RelG is a small toxin protein from cyanobacteria, and the sequence used here may be just one domain of it. The site in question spans strands, a loop and neighbouring helices, mixing hydrophobic side chains with charged ones. The binder was an antibody Fv, with its heavy chain (HC) and light chain (LC) each numbered sequentially. All structures and outcomes here are computational predictions, and none comes from an assay.

Target: MDYSIKISKSVQKQIDNLPNPIKSRILEKIKDLSIEPRPSGVVELKNSDYEYRLPVGDYRVRYEIDDPKQAILILQCKHRKDVYR

Starting Fv: VH: QVQLVQSGAEVKKPGSSVKVSCKASGGSFIIYGYSWVRQAPGQGLEWMGGIYLLLGTLNYAQKFQGRVTITADESTSTAYMELSSLRSEDTAVYYCARHNLYFDSKKDHNSYAMEIWGQGTTVTVSS VL: QSALTQPASVSASPGQSITISCTGTSSDIGGYNGVSWYQQHPGKAPKLLIFDVKKRASGVSHRFSGSKSGNTASLTISGLQAEDEADYYCASYLEEVRFVFGTGTKVTVL

A model of the two together, with the target as the first chain:
Amino acid sequence: MDYSIKISKSVQKQIDNLPNPIKSRILEKIKDLSIEPRPSGVVELKNSDYEYRLPVGDYRVRYEIDDPKQAILILQCKHRKDVYR
Amino acid sequence: QVQLVQSGAEVKKPGSSVKVSCKASGGSFIIYGYSWVRQAPGQGLEWMGGIYLLLGTLNYAQKFQGRVTITADESTSTAYMELSSLRSEDTAVYYCARHNLYFDSKKDHNSYAMEIWGQGTTVTVSS
Amino acid sequence: QSALTQPASVSASPGQSITISCTGTSSDIGGYNGVSWYQQHPGKAPKLLIFDVKKRASGVSHRFSGSKSGNTASLTISGLQAEDEADYYCASYLEEVRFVFGTGTKVTVL
């Protein structure tokens, strides 16, 4: 049973600005979330019941899982150095 | 800057099929949705169907169900629309349009609009 | 799904304001906030004016504004100018990447 994936307008812009080698890897990892919303290596964020951070090389994909609706919302896709800005 | 460039005009006989291409340049092809919209001479816009590539979502307007096939080729960033069993009333300009997929972070508010449009492809169906 | 209902034509003099209605049902306009408006000049592709009921697309004049009440969305053009003479279409986004257009309104600047 596959999860739906939603990407916000701001994340669409972030993905558009990625260099191609890492962009393809990130897109494949995002696709994989529809089958396995909590892959190995994902980090559950403190003080959030539903937010996770998926490392992909030097980049981090932050997302939210809504298990009752079987939906994943991609919230941010940034280089690890830019995550705290 | 994003552009959608469509294939050239076509003249077809009744009963045949037409396949129109829509090549996207700029942006990340698979994270957007793509719609096909037609407009017969002197008439309004008519949504035919659309595809959301990241999740493989594909929908057709009921009027075209069974005659329209929408596909995409990720490697060439190209969407396609094929309309079969052509009739004279299928004479129209066929547009592709990219939707920016947008939703509120509160999960229940989605907004999509056809922001980027191709130049249109004229298909003429005549004997 | 039936097209959304728009008036066939609206006309006014330069400087006046006009409002174009777009009426649907609780299954489209009334149930979702995905109303968008498009302007089309003769021989040209449509151009997005308004999305999400009332948000203007980039570069669109503040003379264009949108609203919704119940099952009816509205586009208002204030300070009407000659270049506003065009066809105008509403559309409603439905879930699952589906759209339905309105019947279209021809705006004539007198």

At the start, HC Ser28 and Tyr32 hydrogen-bonded to target Asp16, while HC Ile30, Ile31, Leu54 and Leu55 covered hydrophobic residues, including target Ile5, Ile7, Ile15 and Leu27. CDR-H3 reached target Lys9, Asp66, Lys69 and Leu73. Each step mutated the best design so far, the incumbent, and was compared with it.

## Step 1: HC G27Y/L54V

Following HC G27Y/L54V, predicted binding was reduced. HC Gly27 had only grazed target Asp16, while HC Leu54 had rested against target Ile5, Ile7 and Lys31. The variant could not be placed reliably, so its contacts are unknown. Valine may have been too short for that patch, or tyrosine too bulky to replace glycine.

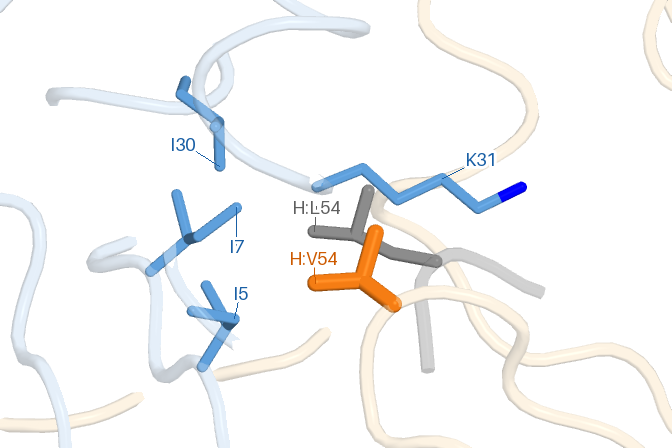
HC L54V beside target Ile5, Ile7, Ile30 and Lys31, with the old side chain gray, the new one orange and the target's residues blue. The close-ups each come from a single predicted structure, whose polar contacts are dashed; a bond that most other predictions lack is treated as absent in the text.

## Step 2: HC G27H/S28N

Engineered into the incumbent, HC G27H/S28N loosened predicted binding. HC Ser28 had hydrogen-bonded to target Asp16 and Lys23, and its backbone also held Asp16. No trustworthy pose emerged. Asparagine puts its polar atoms farther out than serine does, which may have spoiled that geometry, though the loss of Gly27 was again a suspect.

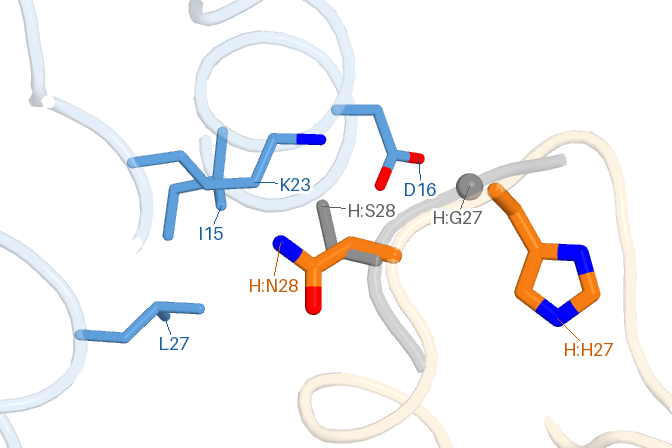
HC G27H/S28N laid onto the earlier design's pose, near target Ile15, Asp16, Lys23 and Leu27.

## Step 3: HC I30F/I31V

HC I30F/I31V weakened modelled binding. HC Ile30 had leaned on target Leu27, and HC Ile31 had nestled among target Ile7, Gln12 and Ile15. The variant's position was uncertain. Both replacements were hydrophobic, which suggests that shape also mattered in this patch.

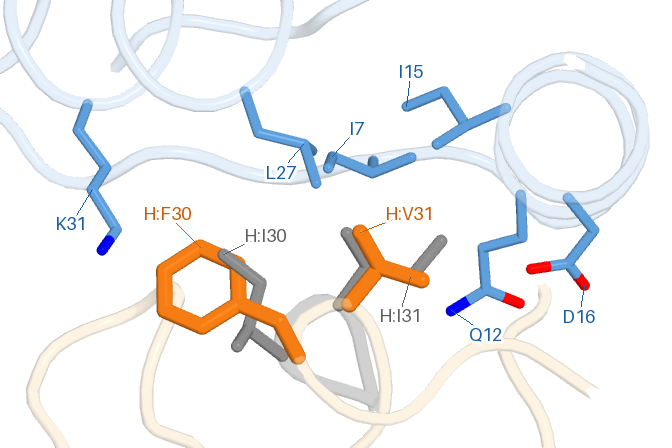
HC I30F/I31V laid onto the earlier design's pose, near target Ile7, Gln12, Ile15, Asp16, Leu27 and Lys31.

## Step 4: HC S28F/L101S

For this binder, HC S28F/L101S was predicted to hinder binding. Phenylalanine removed the hydroxyl that HC Ser28 had offered to target Asp16 and Lys23, while serine shortened HC Leu101, which had skimmed target Ile7 and Gln12. Without a dependable pose, the lost hydroxyl was only a plausible cause.

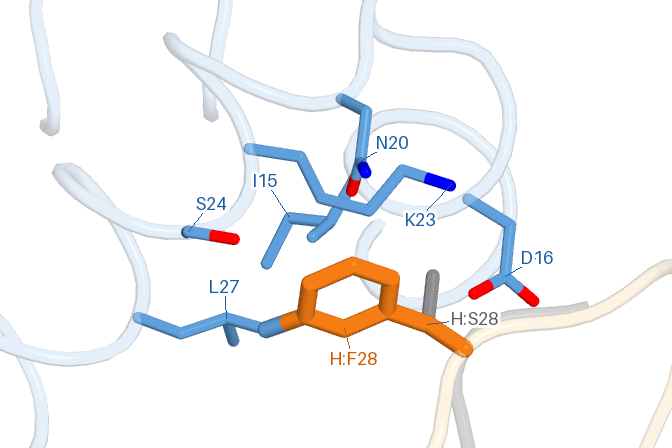
HC S28F near target Ile15, Asp16, Asn20, Lys23, Ser24 and Leu27.

## Step 5: HC S28T/S111H

For the HC S28T/S111H variant, predicted affinity rose relative to the incumbent, and it became the new one. HC Thr28 kept serine's hydrogen bonds and added packing against target Ile15, as suits a side chain with both a hydroxyl and a methyl. HC position 111 made no lasting contact before or after, so threonine was the likelier contributor, though it was not tested alone.

Elsewhere, HC Phe103 gained a backbone-to-backbone hydrogen bond with target Ile7. The bonds from HC Ile31 to target Gln12 and from HC Tyr52 to the target Ile5 backbone were lost.

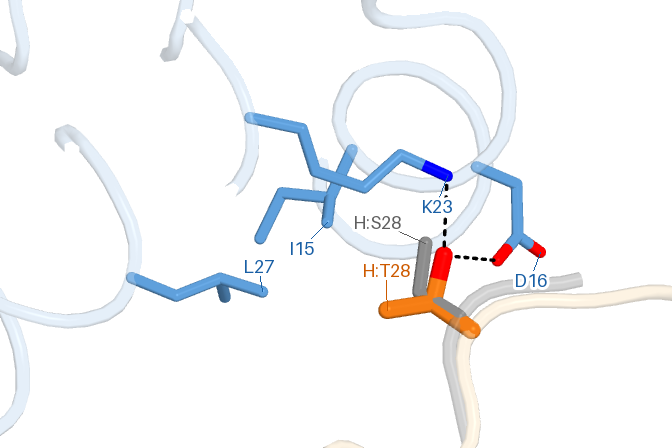
HC S28T near target Ile15, Asp16, Lys23 and Leu27.

## Step 6: HC T28R/Y32T

For the HC T28R/Y32T variant, computed affinity declined sharply. HC Thr28 and Tyr32 had both hydrogen-bonded to target Asp16, with the tyrosine also lying against target Gln12. No convincing complex was found. Arginine may have been too large at 28 and unwelcome beside target Lys23, while threonine at 32 probably lacked the reach.

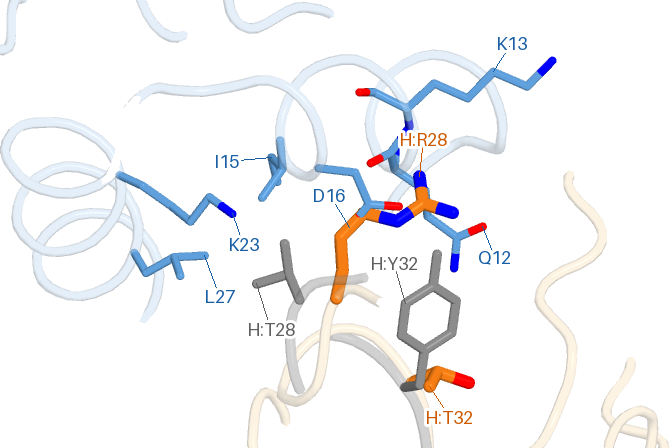
HC T28R/Y32T laid onto the earlier design's pose, near target Gln12, Lys13, Ile15, Asp16, Lys23 and Leu27.

## Step 7: HC Y32V/L101K

Following HC Y32V/L101K, predicted binding was greatly reduced, and the pose was unresolved. Valine could not supply the hydrogen bond that HC Tyr32 had made to target Asp16. HC Leu101 had held target Gln12 through its backbone, and lysine there may have brought unwanted charge to a lysine-rich stretch of the target.

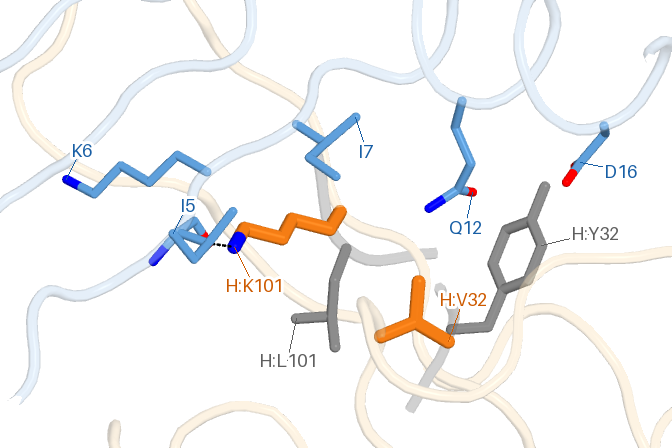
HC Y32V/L101K near target Ile5, Lys6, Ile7, Gln12 and Asp16.

## Step 8: HC L53P and LC L94T

Engineered into the incumbent, HC L53P and LC L94T tightened predicted binding, and both were carried forward. Neither position touched the target consistently, before or after. HC Tyr52 regained its hydrogen bond to the target Ile5 backbone, while HC Leu54 and Phe103 lost, respectively, packing and a backbone bond with target Ile7. Proline might have steadied CDR-H2, but the contacts did not clearly explain the gain.

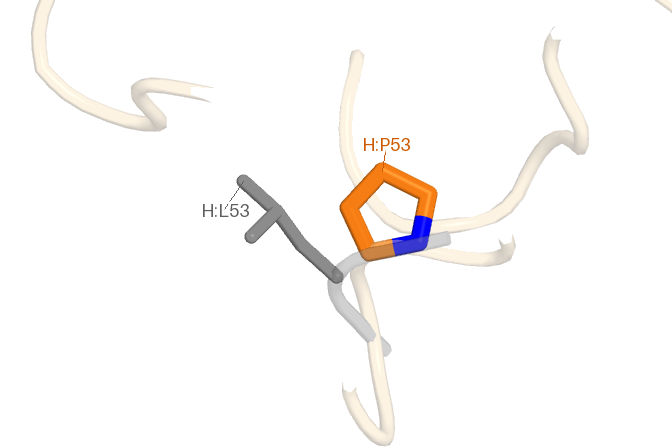
HC L53P, with no target residue close enough to be drawn.

## Step 9: HC Y32W/L101M

HC Y32W/L101M weakened computed binding. HC Trp32 still lay against target Gln12 but lacked tyrosine's hydrogen bond to target Asp16. HC Met101 brushed target Ile7 and Gln12 just as leucine had, and HC Phe103 slipped off target Leu75. The likeliest reading was that aromatic bulk at 32 could not replace a polar partner for Asp16.

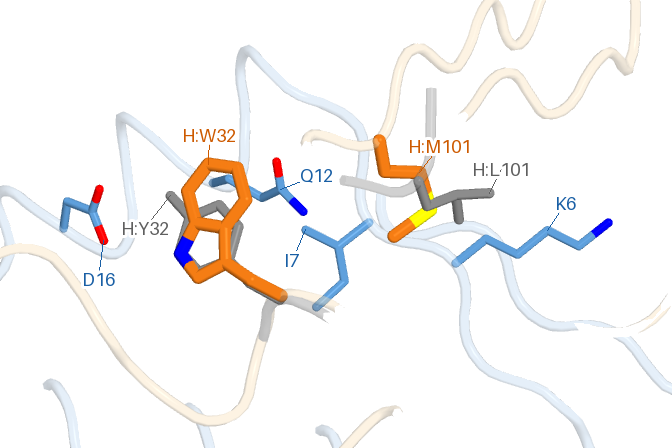
HC Y32W/L101M near target Lys6, Ile7, Gln12 and Asp16.

## Step 10: HC T28V/D108W

For this binder, HC T28V/D108W was expected to hinder binding. HC Val28 kept the backbone bond to target Asp16 and sat against Asp16, Lys23 and Leu27, but had no hydroxyl for the side-chain hydrogen bonds. HC Asp108 had been only loosely near target Lys69, whereas tryptophan hydrogen-bonded to target Glu64 and spread over Asp66, Ala71, Ile72 and Leu73.

Other packing shifted both ways, with HC Ile30 leaving target Leu27 and HC Phe103 leaving target Lys6 and Ile7. The new surface apparently did not repay the losses.

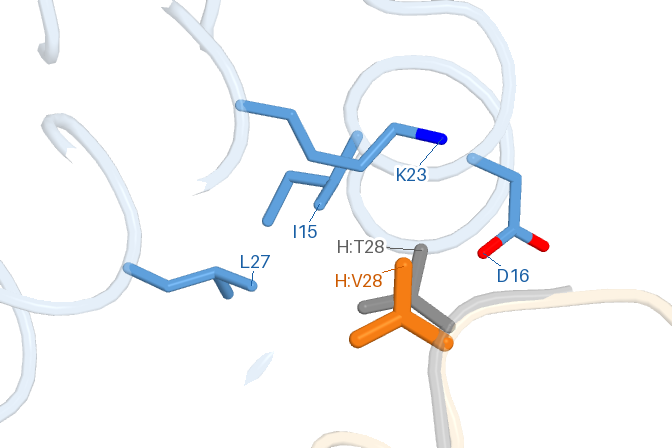
HC T28V near target Ile15, Asp16, Lys23 and Leu27.

## Step 11: HC F103L/D108I

For the HC F103L/D108I variant, predicted affinity stayed about level, and the incumbent was kept. HC Phe103 had covered target Lys6, Ile7, Ser8, Leu73 and Leu75, while leucine only just reached Leu73. HC Ile108 remained as marginal to target Lys69 as aspartate had been, and HC Leu55 picked up target Ser34. The contacts did not explain why so much lost packing cost so little.

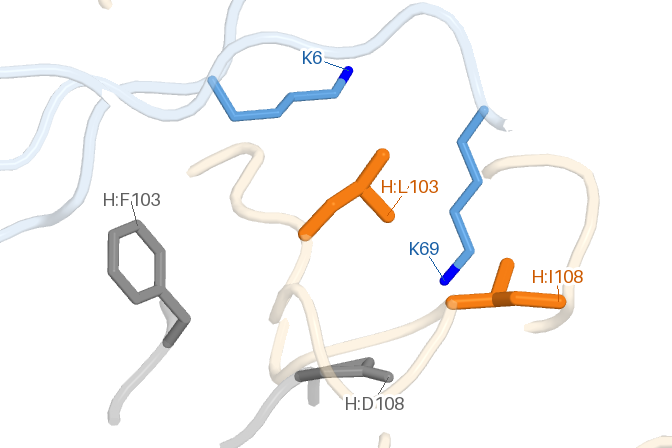
HC F103L/D108I near target Lys6 and Lys69, with the old binder laid onto the new pose.

## Step 12: HC N100L/F103K

For the HC N100L/F103K variant, modelled affinity declined. HC position 100 went from no persistent contact to a glancing one with target Lys9, and HC Lys103 retained only target Leu73. Since leucine at 103 had been tolerated, lost packing alone seemed an unlikely cause. A positive charge near target Lys6 and the leucines, or the mutation at 100, may have been responsible.

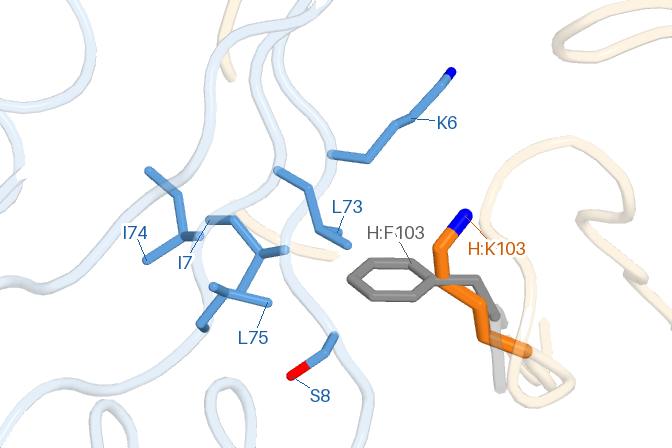
HC F103K near target Lys6, Ile7, Ser8, Leu73, Ile74 and Leu75.

## Step 13: HC I31R/Y52F

Following HC I31R/Y52F, predicted binding was much reduced, with no credible pose. Arginine put a long, charged side chain where HC Ile31 had fitted against target Ile7, Gln12 and Ile15. Phenylalanine removed the hydroxyl with which HC Tyr52 had bonded to the target Ile5 backbone. Either could have been costly.

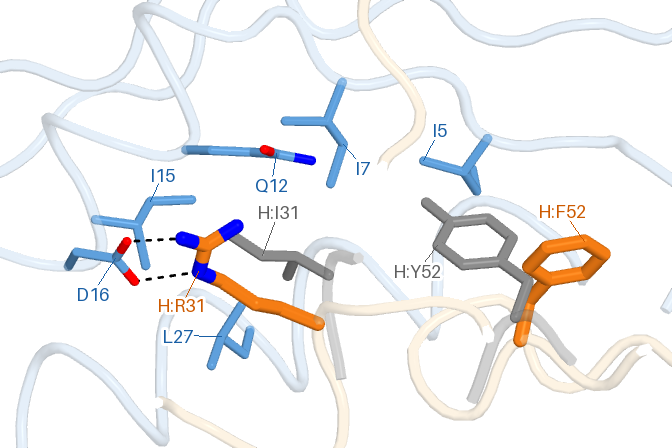
HC I31R/Y52F near target Ile5, Ile7, Gln12, Ile15, Asp16 and Leu27.

## Step 14: HC T28R/Y32S

Engineered into the incumbent, HC T28R/Y32S markedly loosened predicted binding. As in step 6, both side chains bonded to target Asp16 were replaced, and the complex could not be modelled with confidence. Serine kept a hydroxyl at HC position 32, but probably too far back to be useful. Because both steps included T28R, the two positions could not be judged separately.

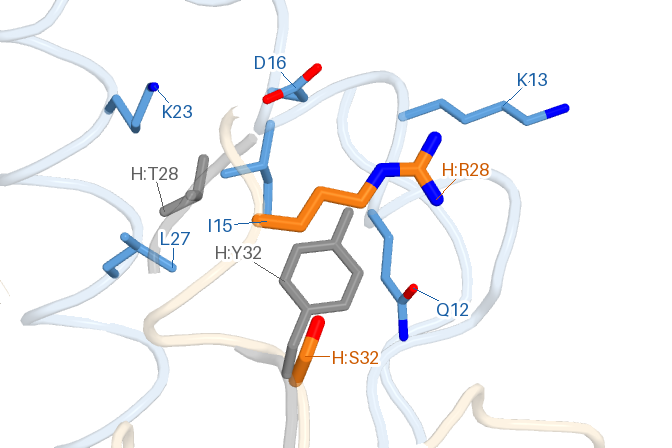
HC T28R/Y32S near target Gln12, Lys13, Ile15, Asp16, Lys23 and Leu27.

## Step 15: HC Y32R and LC K54S

HC Y32R with LC K54S strengthened predicted binding, giving a new incumbent. HC Arg32 preserved tyrosine's packing on target Gln12 and turned the hydrogen bond with target Asp16 into a salt bridge. Arginine's long stem and charged tip suited both jobs. LC position 54 stayed clear of steady contact, so the salt bridge was the natural explanation, though the LC mutation may have contributed.

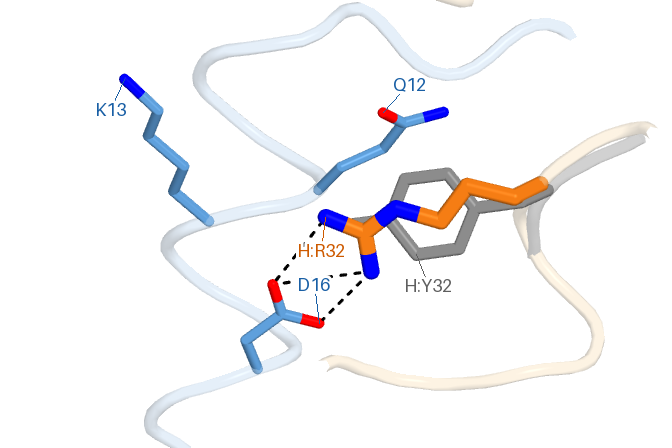
HC Y32R near target Gln12, Lys13 and Asp16.

## Step 16: HC T28V/I31P

For this binder, HC T28V/I31P was predicted to hinder binding severely, and no firm pose was obtained. Valine again removed the HC Thr28 hydroxyl that bonded to target Asp16. HC Ile31 had packed against target Ile7, Gln12 and Ile15 and made a backbone hydrogen bond to Gln12. Proline, lacking a backbone NH and constraining the loop, may have upset both.

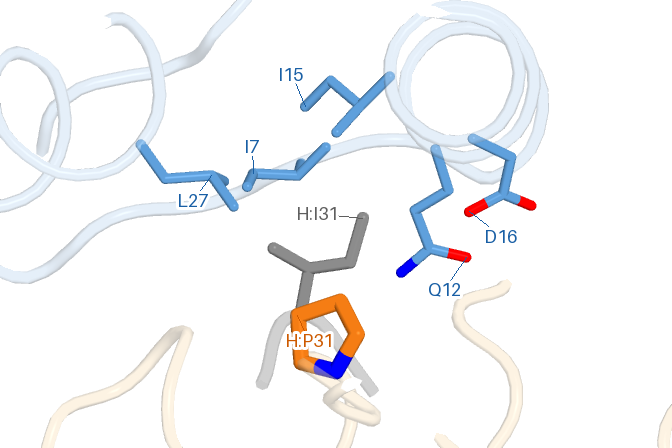
HC T28V/I31P laid onto the earlier design's pose, near target Ile7, Gln12, Ile15, Asp16 and Leu27.

## What the target wants

The best design came from step 15 and carried HC S28T/Y32R/L53P/S111H and LC K54S/L94T. It had a confidently modelled interface and was predicted to bind far better than the starting Fv.

Final Fv: VH: QVQLVQSGAEVKKPGSSVKVSCKASGGTFIIRGYSWVRQAPGQGLEWMGGIYPLLGTLNYAQKFQGRVTITADESTSTAYMELSSLRSEDTAVYYCARHNLYFDSKKDHNHYAMEIWGQGTTVTVSS VL: QSALTQPASVSASPGQSITISCTGTSSDIGGYNGVSWYQQHPGKAPKLLIFDVSKRASGVSHRFSGSKSGNTASLTISGLQAEDEADYYCASYTEEVRFVFGTGTKVTVL

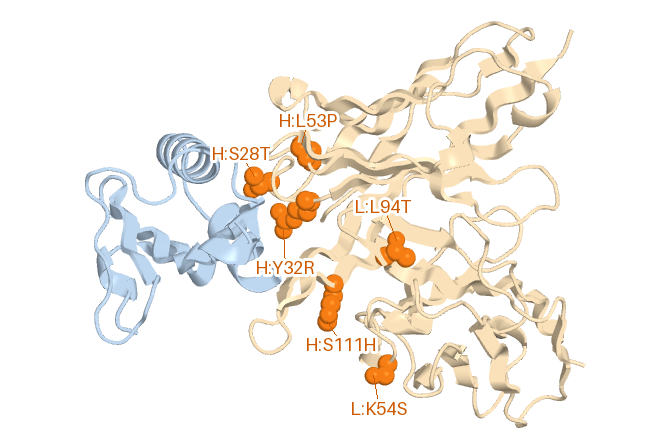
The final complex, with the target pale blue, the binder pale orange and the side chains that differ from the start as orange spheres.

Every step changed a pair of residues, so lessons about single positions remain inferences. The predictions favored surrounding target Asp16 with polar partners from CDR-H1: a small hydroxyl side chain at HC 28, best as threonine, which also met target Ile15, and a long hydrogen-bond donor at HC 32, best as arginine.

Next to these, they favored keeping isoleucines at HC 30 and 31 against target Leu27, Ile7 and Ile15. In CDR-H2, the favored design held the target Ile5 backbone with the HC Tyr52 hydroxyl and covered that residue with HC Leu54 and Leu55. In CDR-H3, HC Tyr102 lay against target Ser8 and Lys9, and HC 103 accepted phenylalanine or leucine near target Leu73. Salt bridges from HC Glu74 to target Lys31 and HC Asp108 to target Lys69 completed the interface, although the latter appeared dispensable.

The predictions disfavored variants with bulk at HC 27, no hydroxyl at 28, valine, arginine or proline at 31, a short side chain or tryptophan at 32, or lysine at 101 or 103. Above all, they favored keeping the hydrogen bonds to target Asp16 and the aliphatic packing beside it over simply covering more surface.